Biochemist: The target is an alphaproteobacterial lipoprotein SmpA/OmlA domain-containing protein: MTAIRHRRPMFAALALAASLALAGCLHEDSKAEIVKKAEQATTKAELRAALGEPKTLNKVGPLEEWVYEASDGVVRFPILGDRVGPVVTGEKTKN

The starting antibody Fv, with heavy (HC) and light (LC) chains each numbered sequentially, is: VH: EVQLVQSGAEVKKPGSSVKVSCKASGGSFRLDLISWVRQAPGQGLEWMGVILPLAGMADYAQKFQGRVTITADESTSTAYMELSSLRSEDTAVYYCARGYYDENGEEYNYWGQGTLVTVSS VL: NFMLTQPHSVSESPGKTVTISCTRSSGSIGDYDVQWYQQRPGSAPTTVIYRNDKRPSGVPDRFSGSIDSSSNSASLTISGLKTEDEADYYCQSYDSSVSVVVFGGGTKLTVL

Predicted complex (target, then binder):
């Protein structure tokens, strides 16, 4: 993994540390990681605590769909009232 | 273009059960939400419950908890409402209603034609 | 749970304007969308207003909806009344925290 060009400090011997720091800042969770983080969430508050705000929130009356983007697709959580239902995974774009 | 077609009228005895069907045509159940609402003669609208067919998730008005079961069959795009332990005050027209907002935010609310259930002694 | 209270009946002459109120008993009327349904005798209800003030396609612009947070109420206003507007009207809202749909008691509109 590498660095960009960001080399002003001292960079020489093991510029590896700077490269690793930059790589860590760009992590985007996979579908599997999102599902794992949310596996204990059964309410909206718990889901928000586990994953933060969704990228997209669709709403139809008491039904909501919280959509999270992942590195390898999307993860959707159906919500009825305050109850989080079974997670659904899929592909980006044509959802 | 979406239509909701309900099963026909029924006459039931007290203590029995009724199962009303509601077939949706022209669409997917993916983000659909199907509610059941009844209206006794001369009375207002009374919400009974709702289902999200995709997940099989249902919720019920407290008044009907324990007597009503709402289910769906995605393969036939049909929702069902079953009400048990019928009494004369359950005589009503039972409606299904489908609602969703499309990607442009436009609401689509469709009501079935209603199903009269008469509970006679 | 909360209630939505509507007048039992209202009446007005053709060509005039009528307003039907829908008052929420607890919590804020502005917390959740309000829908309005028209039901003519012998027919299923149809939506005339959704999301407080939006009209479905095909509903005339003489139907309008509004929210008043100070009286904790929603209103349906019908201007230019026509005899075909004679119907029962229901307001409806949600409580998304408990997945409850709430209907008002209904208002019979008579056009004299």
């Amino acid at each position: 993994m590498t660095a960009i060009r960001h080399r002003r400090p001292m960079f020489a011997a093991l510029a590896l540390a700077a490269s690793l720091a930059l790589a860590g800042c760009l992590h985007e969770d996979s579908k599997a990681e999102i599902v794992k983080k949310a596996e204990q969430a059964t309410t909206k508050a718990e889901l928000r605590a586990a994953l933060g705000e969704p990228k997209t929130l669709n709403k139809v009356g008491p039904l909501e769909e919280w959509v999270y983007e992942a590195s390898d697709g999307v993860v959707r959580f159906p919500i009825l009232g305050d109850r989080v239902g079974p997670v659904v995974t899929g592909e980006k774009t044509k959802n | 273009e979406v239509q909701l077609v309900q099963s026909g009228a029924e006459v039931k005895k007290p203590g029995s059960s009724v199962k009303v069907s509601c077939k949706a045509s022209g669409g997917s159940f993916r983000l659909d939400l199907i509610s059941w609402v009844r209206q006794a003669p001369g009375q207002g609208l009374e919400w009974m419950g709702v289902i999200l067919p995709l997940a099989g998730m249902a919720d019920y008005a407290q008044k009907f908890q324990g007597r009503v079961t709402i289910t769906a069959d995605e393969s036939t795009s049909t929702a069902y409402m079953e009400l048990s332990s019928l009494r004369s005050e359950d005589t009503a027209v039972y409606y299904c209603a489908r609602g969703y907002y499309d990607e442009n935010g436009e609401e689509y609310n469709y009501w079935g034609q209603g199903t009269l259930v008469t509970v006679s002694s | 749970n909360f209630m939505l209270t509507q007048p039992h009946s209202v009446s007005e002459s053709p060509g005039k304007t009528v307003t039907i109120s829908c008052t929420r008993s607890s919590g804020s009327i502005g917390d959740y969308d309000v829908q309005w349904y028209q039901q003519r005798p012998g027919s299923a209800p149809t939506t005339v207003i959704y999301r407080n003030d939006k009209r479905p396609s095909g509903v005339p612009d003489r139907f309008s909806g509004s929210i008043d947070s100070s009286s904790n109420s929603a209103s349906l206003t019908i201007s230019g009344l026509k005899t075909e507007d004679e119907a029962d009207y229901y307001c409806q809202s949600y409580d998304s925290s408990v997945s409850v749909v709430v209907f008002g008691g209904g208002t019979k509109l008579t056009v004299l």

Structural biologist: All structures and outcomes here are computed, with no experimental confirmation.

Biochemist: HC Ala55 rests against target Pro86. How does binding fare with HC p.Ala55Tyr?

Structural biologist: Predicted binding improves, making this mutant the incumbent. In a shifted pose, tyrosine hydrogen-bonds to target Glu65 and lies against Arg76, Pro78 and Val88. Its ring probably covers surface that alanine cannot reach.

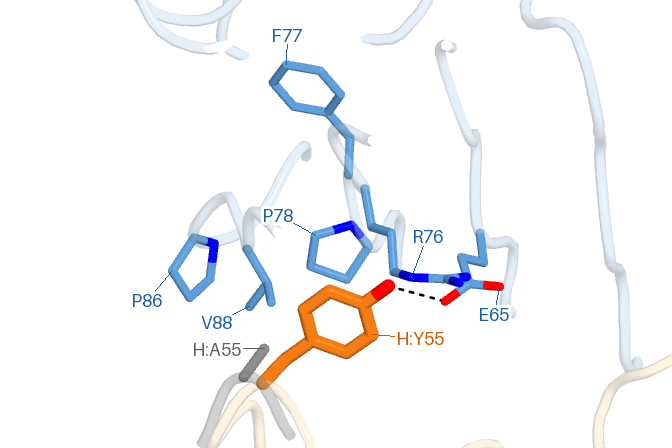
HC p.Ala55Tyr near target Glu65, Arg76, Pro78 and Val88, with the old side chain gray, the new orange and target residues blue. In every panel, a dashed line is a polar contact in that particular model; the text counts only contacts that most of the models share.

Biochemist: HC Tyr101 touches target Val60 and Glu65. What does HC p.Tyr101Leu do to affinity?

Structural biologist: Predicted affinity holds steady, so the incumbent stays. The pose moves, leucine meets target Asn58 and Val60, and LC Tyr32 leaves target Gly61 and Pro62. Gains and losses may cancel.

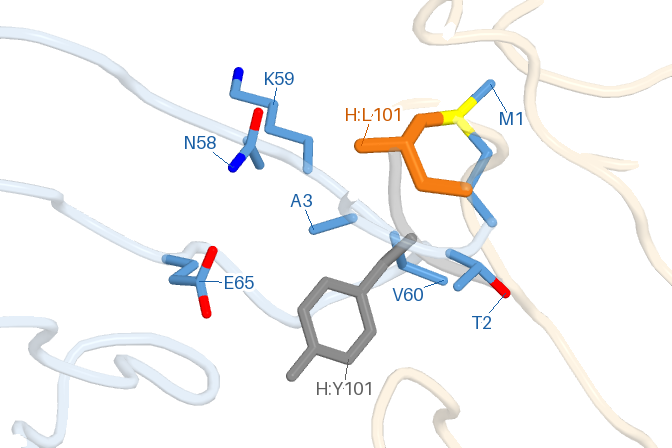
HC p.Tyr101Leu beside target Asn58, Lys59, Val60 and Glu65.

Biochemist: HC Leu52 contacts target Leu63. Would HC p.Leu52Val together with HC p.Tyr101Leu hold the target more firmly?

Structural biologist: Yes, far more firmly in the prediction, and both changes carry forward. HC Val52 touches target Leu63 and Leu80, while HC Leu101 spans target Asn58, Lys59 and Val60. The binder resettles, bringing HC Leu31 against target Leu63 and Glu65, and HC Arg30 into a salt bridge with that glutamate. Since HC p.Tyr101Leu alone is neutral, the smaller valine seems decisive in this pairing, perhaps by allowing a closer fit.

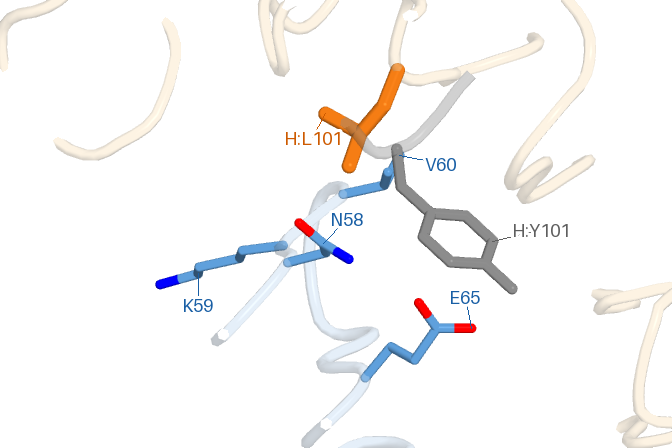
HC p.Tyr101Leu among target Asn58, Lys59, Val60 and Glu65.

Biochemist: HC Leu33 touches target Val60, Pro62 and Leu63, and HC Val52 touches target Leu63 and Leu80. How would you characterise HC p.Leu33Pro with HC p.Val52Ile?

Structural biologist: Modelled binding is greatly impaired. Isoleucine keeps valine's partners, but proline loses target Pro62, and the HC Arg30 salt bridge breaks. Proline may distort CDR-H1, or isoleucine may crowd the site; their effects cannot be separated.

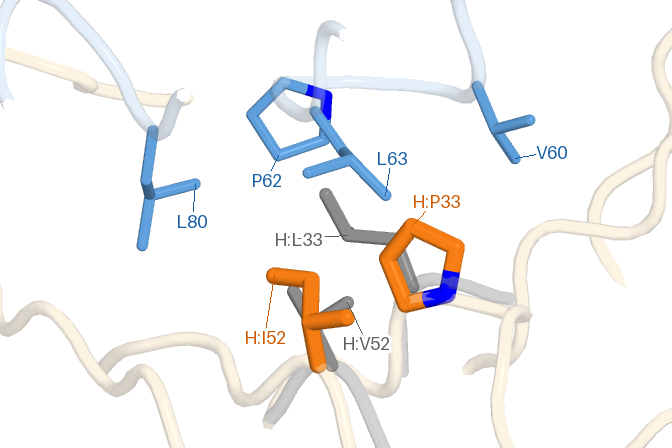
HC p.Leu33Pro and p.Val52Ile with target Val60, Pro62, Leu63 and Leu80.

Biochemist: HC Leu54 grazes target Glu65, and LC Val98 grazes target Pro62 and Gly81. How does affinity respond to HC p.Leu54Asn with LC p.Val98Trp?

Structural biologist: Computed affinity hardly moves, and neither is kept. Asparagine finds no lasting partner, while tryptophan leans on target Gly81. Both positions may be peripheral.

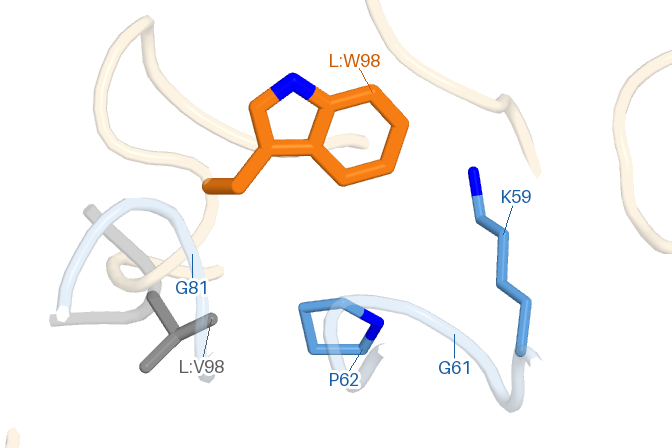
LC p.Val98Trp near target Lys59, Gly61, Pro62 and Gly81.

Biochemist: HC Leu101 lies along target Asn58, Lys59 and Val60. Would HC p.Leu101Gln tighten the hold?

Structural biologist: No, the predicted hold is looser. Glutamine makes no stable contact, the pose shifts, and HC Leu31 leaves target Leu63. A polar amide probably replaces leucine poorly against this strand.

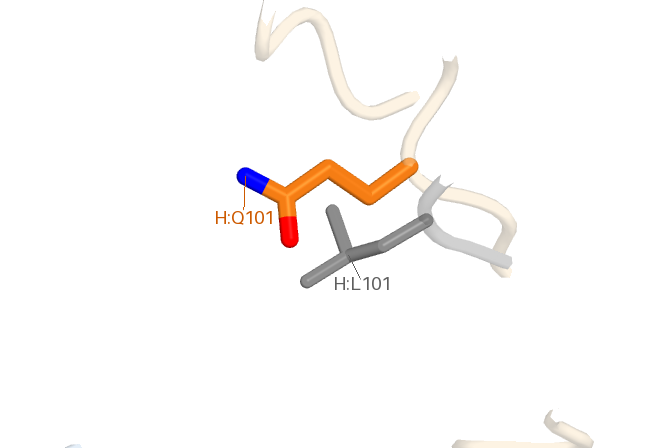
Close-up of HC p.Leu101Gln, with no target residue near enough to draw.

Biochemist: HC Asp59 forms a salt bridge with target Arg83, and LC Ser96 shares a backbone hydrogen bond with target Asp82. What is the outcome of HC p.Asp59Tyr with LC p.Ser96Asn?

Structural biologist: Predicted binding is essentially unchanged, so the incumbent stands. Tyrosine lies against target Leu80 and Arg83, asparagine disengages, and LC Ser99 hydrogen-bonds to the target Gly81 backbone. The new contacts plausibly offset those lost.

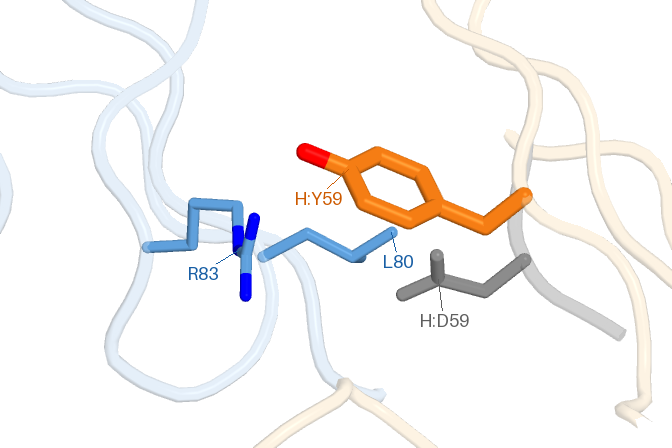
HC p.Asp59Tyr beside target Leu80 and Arg83.

Biochemist: HC Tyr100 only brushes target Val60. What happens to affinity with HC p.Tyr100Leu?

Structural biologist: Predicted affinity falls. Leucine brushes the same valine, but HC Arg30 loses its salt bridge and HC Leu31 loses target Leu63. The local contacts don't explain this; the ring may support the binder's loops.

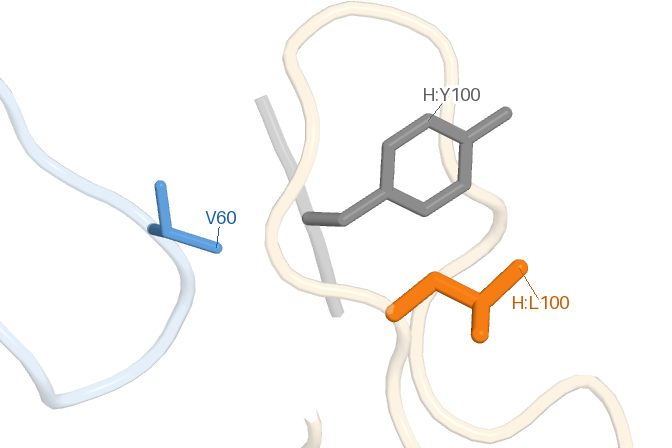
HC p.Tyr100Leu near target Val60.

Biochemist: HC Leu31 contacts target Val60, Leu63 and Glu65. HC Glu107 touches target Val60 and hydrogen-bonds to the Gly61 backbone. Would HC p.Leu31Asp with HC p.Glu107Ala grip more firmly?

Structural biologist: No, less firmly, as modelled. Neither new residue keeps a steady contact, and in the altered pose HC Val52 leaves target Leu63. Aspartate probably suits a greasy patch beside a glutamate poorly, though the lost hydrogen bond could also matter.

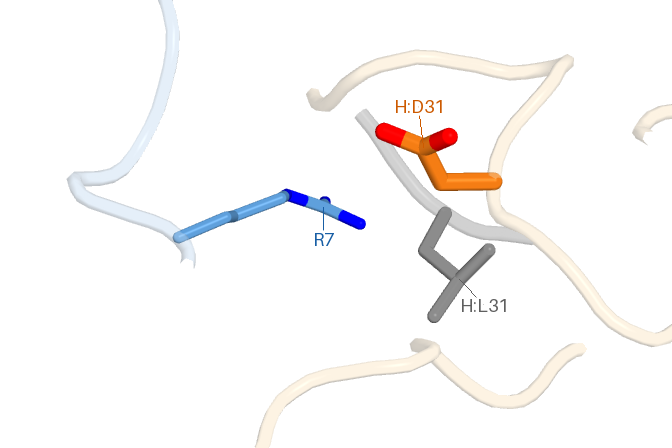
HC p.Leu31Asp, shown with target Arg7.

Biochemist: HC Val52 sits on target Leu63 and Leu80, and HC Glu107 on target Val60 and Gly61. Characterise binding after HC p.Val52Trp with HC p.Glu107Arg.

Structural biologist: It is predicted to be impaired. Tryptophan lands on target Glu64, Glu65 and Pro78 as the pose changes, and arginine merely skims target Val60. The indole may be too large for valine's place, but either change could be responsible.

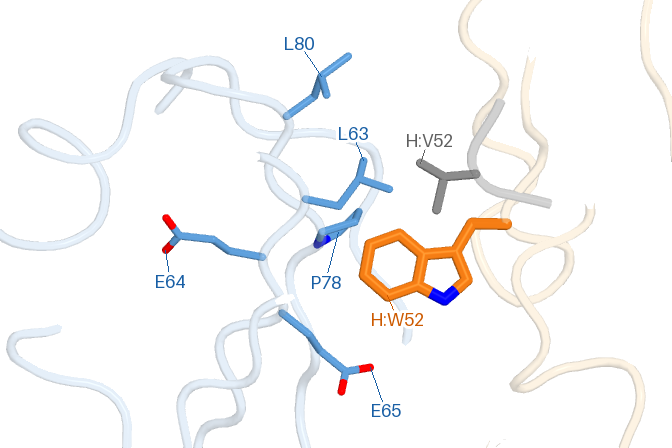
HC p.Val52Trp among target Leu63, Glu64, Glu65, Pro78 and Leu80.

Biochemist: HC Leu31 and HC Glu107 share target Val60 as a partner. Describe affinity after HC p.Leu31Tyr with HC p.Glu107Trp.

Structural biologist: Computed affinity falls sharply. Tryptophan covers target Val60 and Gly61 without the hydrogen bond, the new tyrosine finds no stable partner, and HC Tyr55 loses target Val88. The combined bulk may force the accompanying shift in pose.

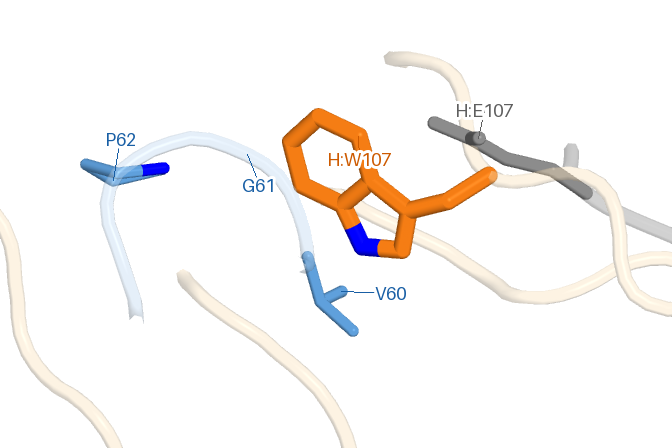
HC p.Glu107Trp beside target Val60, Gly61 and Pro62.

Biochemist: HC Arg30 pairs with target Glu65 but also sits near target Arg76. Would HC p.Arg30His give a firmer hold?

Structural biologist: No, the expected hold is about the same, and arginine stays. Histidine only grazes both residues. Losing the salt bridge may be balanced by relieving repulsion between the arginines.

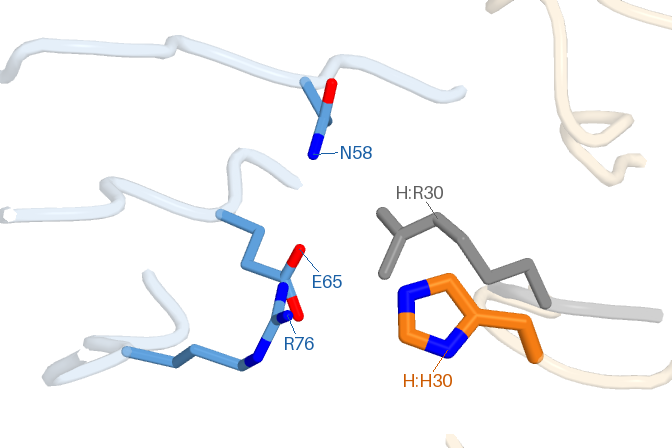
HC p.Arg30His near target Asn58, Glu65 and Arg76.

Biochemist: Given HC Glu107's contacts with target Val60 and Gly61, how does HC p.Glu107Ser fare alone?

Structural biologist: Modelled binding is about unchanged, so glutamate remains. Serine skims target Lys59 and Val60. LC Asp33 loses its salt bridge to target Lys59, while LC Ser96 gains hydrogen bonds to target Glu64 and Gly81, perhaps compensating. This hints that HC positions 31 and 52 matter in the earlier pairs, although serine cannot speak for other replacements.

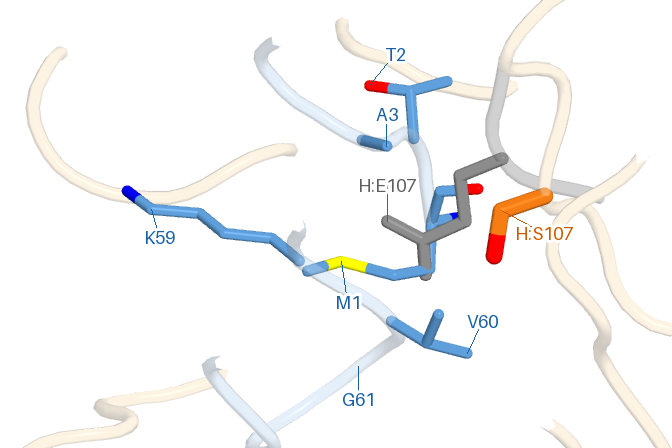
HC p.Glu107Ser with target Lys59, Val60 and Gly61.

Biochemist: HC Ala58 scarcely reaches target Arg83. How does HC p.Ala58Ile affect affinity?

Structural biologist: Predicted affinity rises, and this mutant becomes the incumbent. Isoleucine makes the same faint contact, so the contacts don't explain the gain.

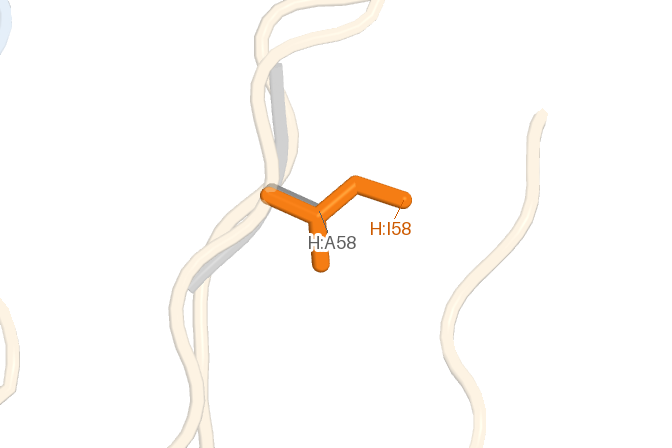
Close-up of HC p.Ala58Ile, with no target residue within drawing range.

Biochemist: HC Gly99 lightly touches target Val60. Would the binder hold on more firmly with HC p.Gly99Tyr?

Structural biologist: No, less firmly, by prediction. Tyrosine reaches target Gly61, but HC Leu101 loses target Asn58 and LC Arg51 stops packing against target Lys59. Glycine's small size or flexibility may help CDR-H3 settle.

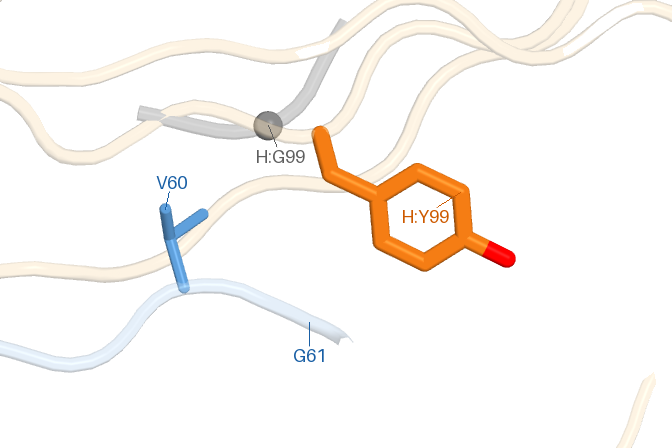
HC p.Gly99Tyr beside target Val60 and Gly61.

Biochemist: HC Leu101 covers target Asn58 through Val60. What is the binding outcome of HC p.Leu101Lys?

Structural biologist: Computed binding is impaired. Lysine touches target Val60 and hydrogen-bonds to the Lys59 backbone, but HC Glu107 and LC Arg51 lose their hydrogen bonds to the target backbone. As with glutamine, a polar tip seems a poor trade for compact hydrophobic packing.

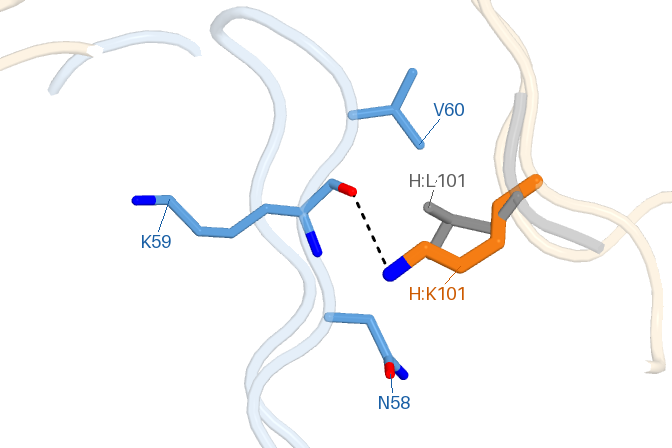
HC p.Leu101Lys near target Asn58, Lys59 and Val60.

Biochemist: Against that same stretch, what does the reversal HC p.Leu101Tyr do to affinity?

Structural biologist: Predicted affinity falls. Tyrosine hydrogen-bonds to target Asn58 and touches Val60, but misses Lys59. The two residues tie alongside HC Leu52, so the preference for HC Leu101 probably depends on the pose adopted with HC Val52.

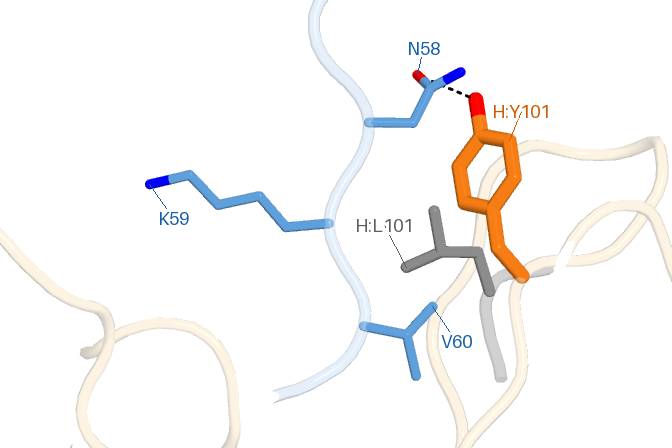
HC p.Leu101Tyr near target Asn58, Lys59 and Val60.

Biochemist: HC Ile58 grazes target Arg83, and LC Tyr94 rests on target Pro62. Would HC p.Ile58Tyr with LC p.Tyr94Thr strengthen the grip?

Structural biologist: No, the modelled grip is about as firm, and neither is kept. HC Tyr58 hydrogen-bonds through its backbone to target Arg83, threonine loses contact, and HC Tyr55 lets go of target Glu65. These effects may balance.

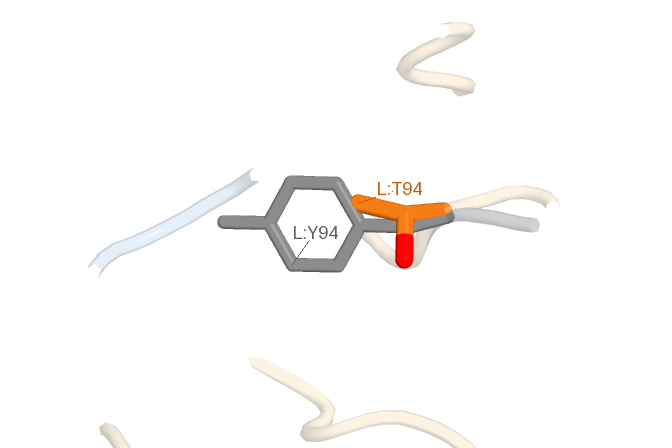
Close-up of LC p.Tyr94Thr, with no target residue close enough to show.

Biochemist: Which design ranks best overall?

Structural biologist: The one carrying HC p.Leu52Val, p.Ala55Tyr, p.Ala58Ile and p.Tyr101Leu, predicted to bind far better than the start: VH: EVQLVQSGAEVKKPGSSVKVSCKASGGSFRLDLISWVRQAPGQGLEWMGVIVPLYGMIDYAQKFQGRVTITADESTSTAYMELSSLRSEDTAVYYCARGYLDENGEEYNYWGQGTLVTVSS VL: NFMLTQPHSVSESPGKTVTISCTRSSGSIGDYDVQWYQQRPGSAPTTVIYRNDKRPSGVPDRFSGSIDSSSNSASLTISGLKTEDEADYYCQSYDSSVSVVVFGGGTKLTVL

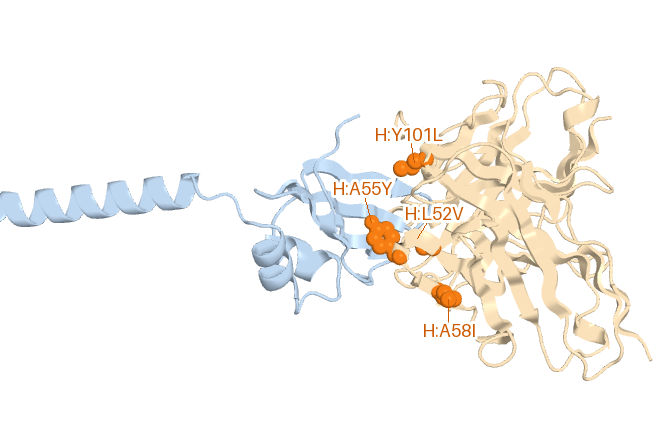
The final complex, with the target pale blue, the binder pale orange and side chains that differ from the start as orange spheres.

Biochemist: What does this target want from a binder?

Structural biologist: The predictions favor compact hydrophobic side chains over target Val60, Pro62, Leu63 and Leu80, supplied by HC Leu31, Leu33, Val52 and Leu101. They also favor HC Tyr55, whose ring covers target Pro78 and Val88 beside HC Met57, and HC Ile58, for unclear reasons.

Around this core, HC Arg30, HC Asp59 and LC Asp33 pair with target Glu65, Arg83 and Lys59 respectively, and HC Glu107 bonds to the target backbone. These polar contacts appear more exchangeable.

The predictions favor keeping HC Gly99 and Tyr100, and avoiding polar, charged or aromatic replacements for HC Leu101. Less certainly, because the evidence comes from paired changes, they argue against aspartate or tyrosine at HC 31, proline at HC 33 and more bulk than valine at HC 52.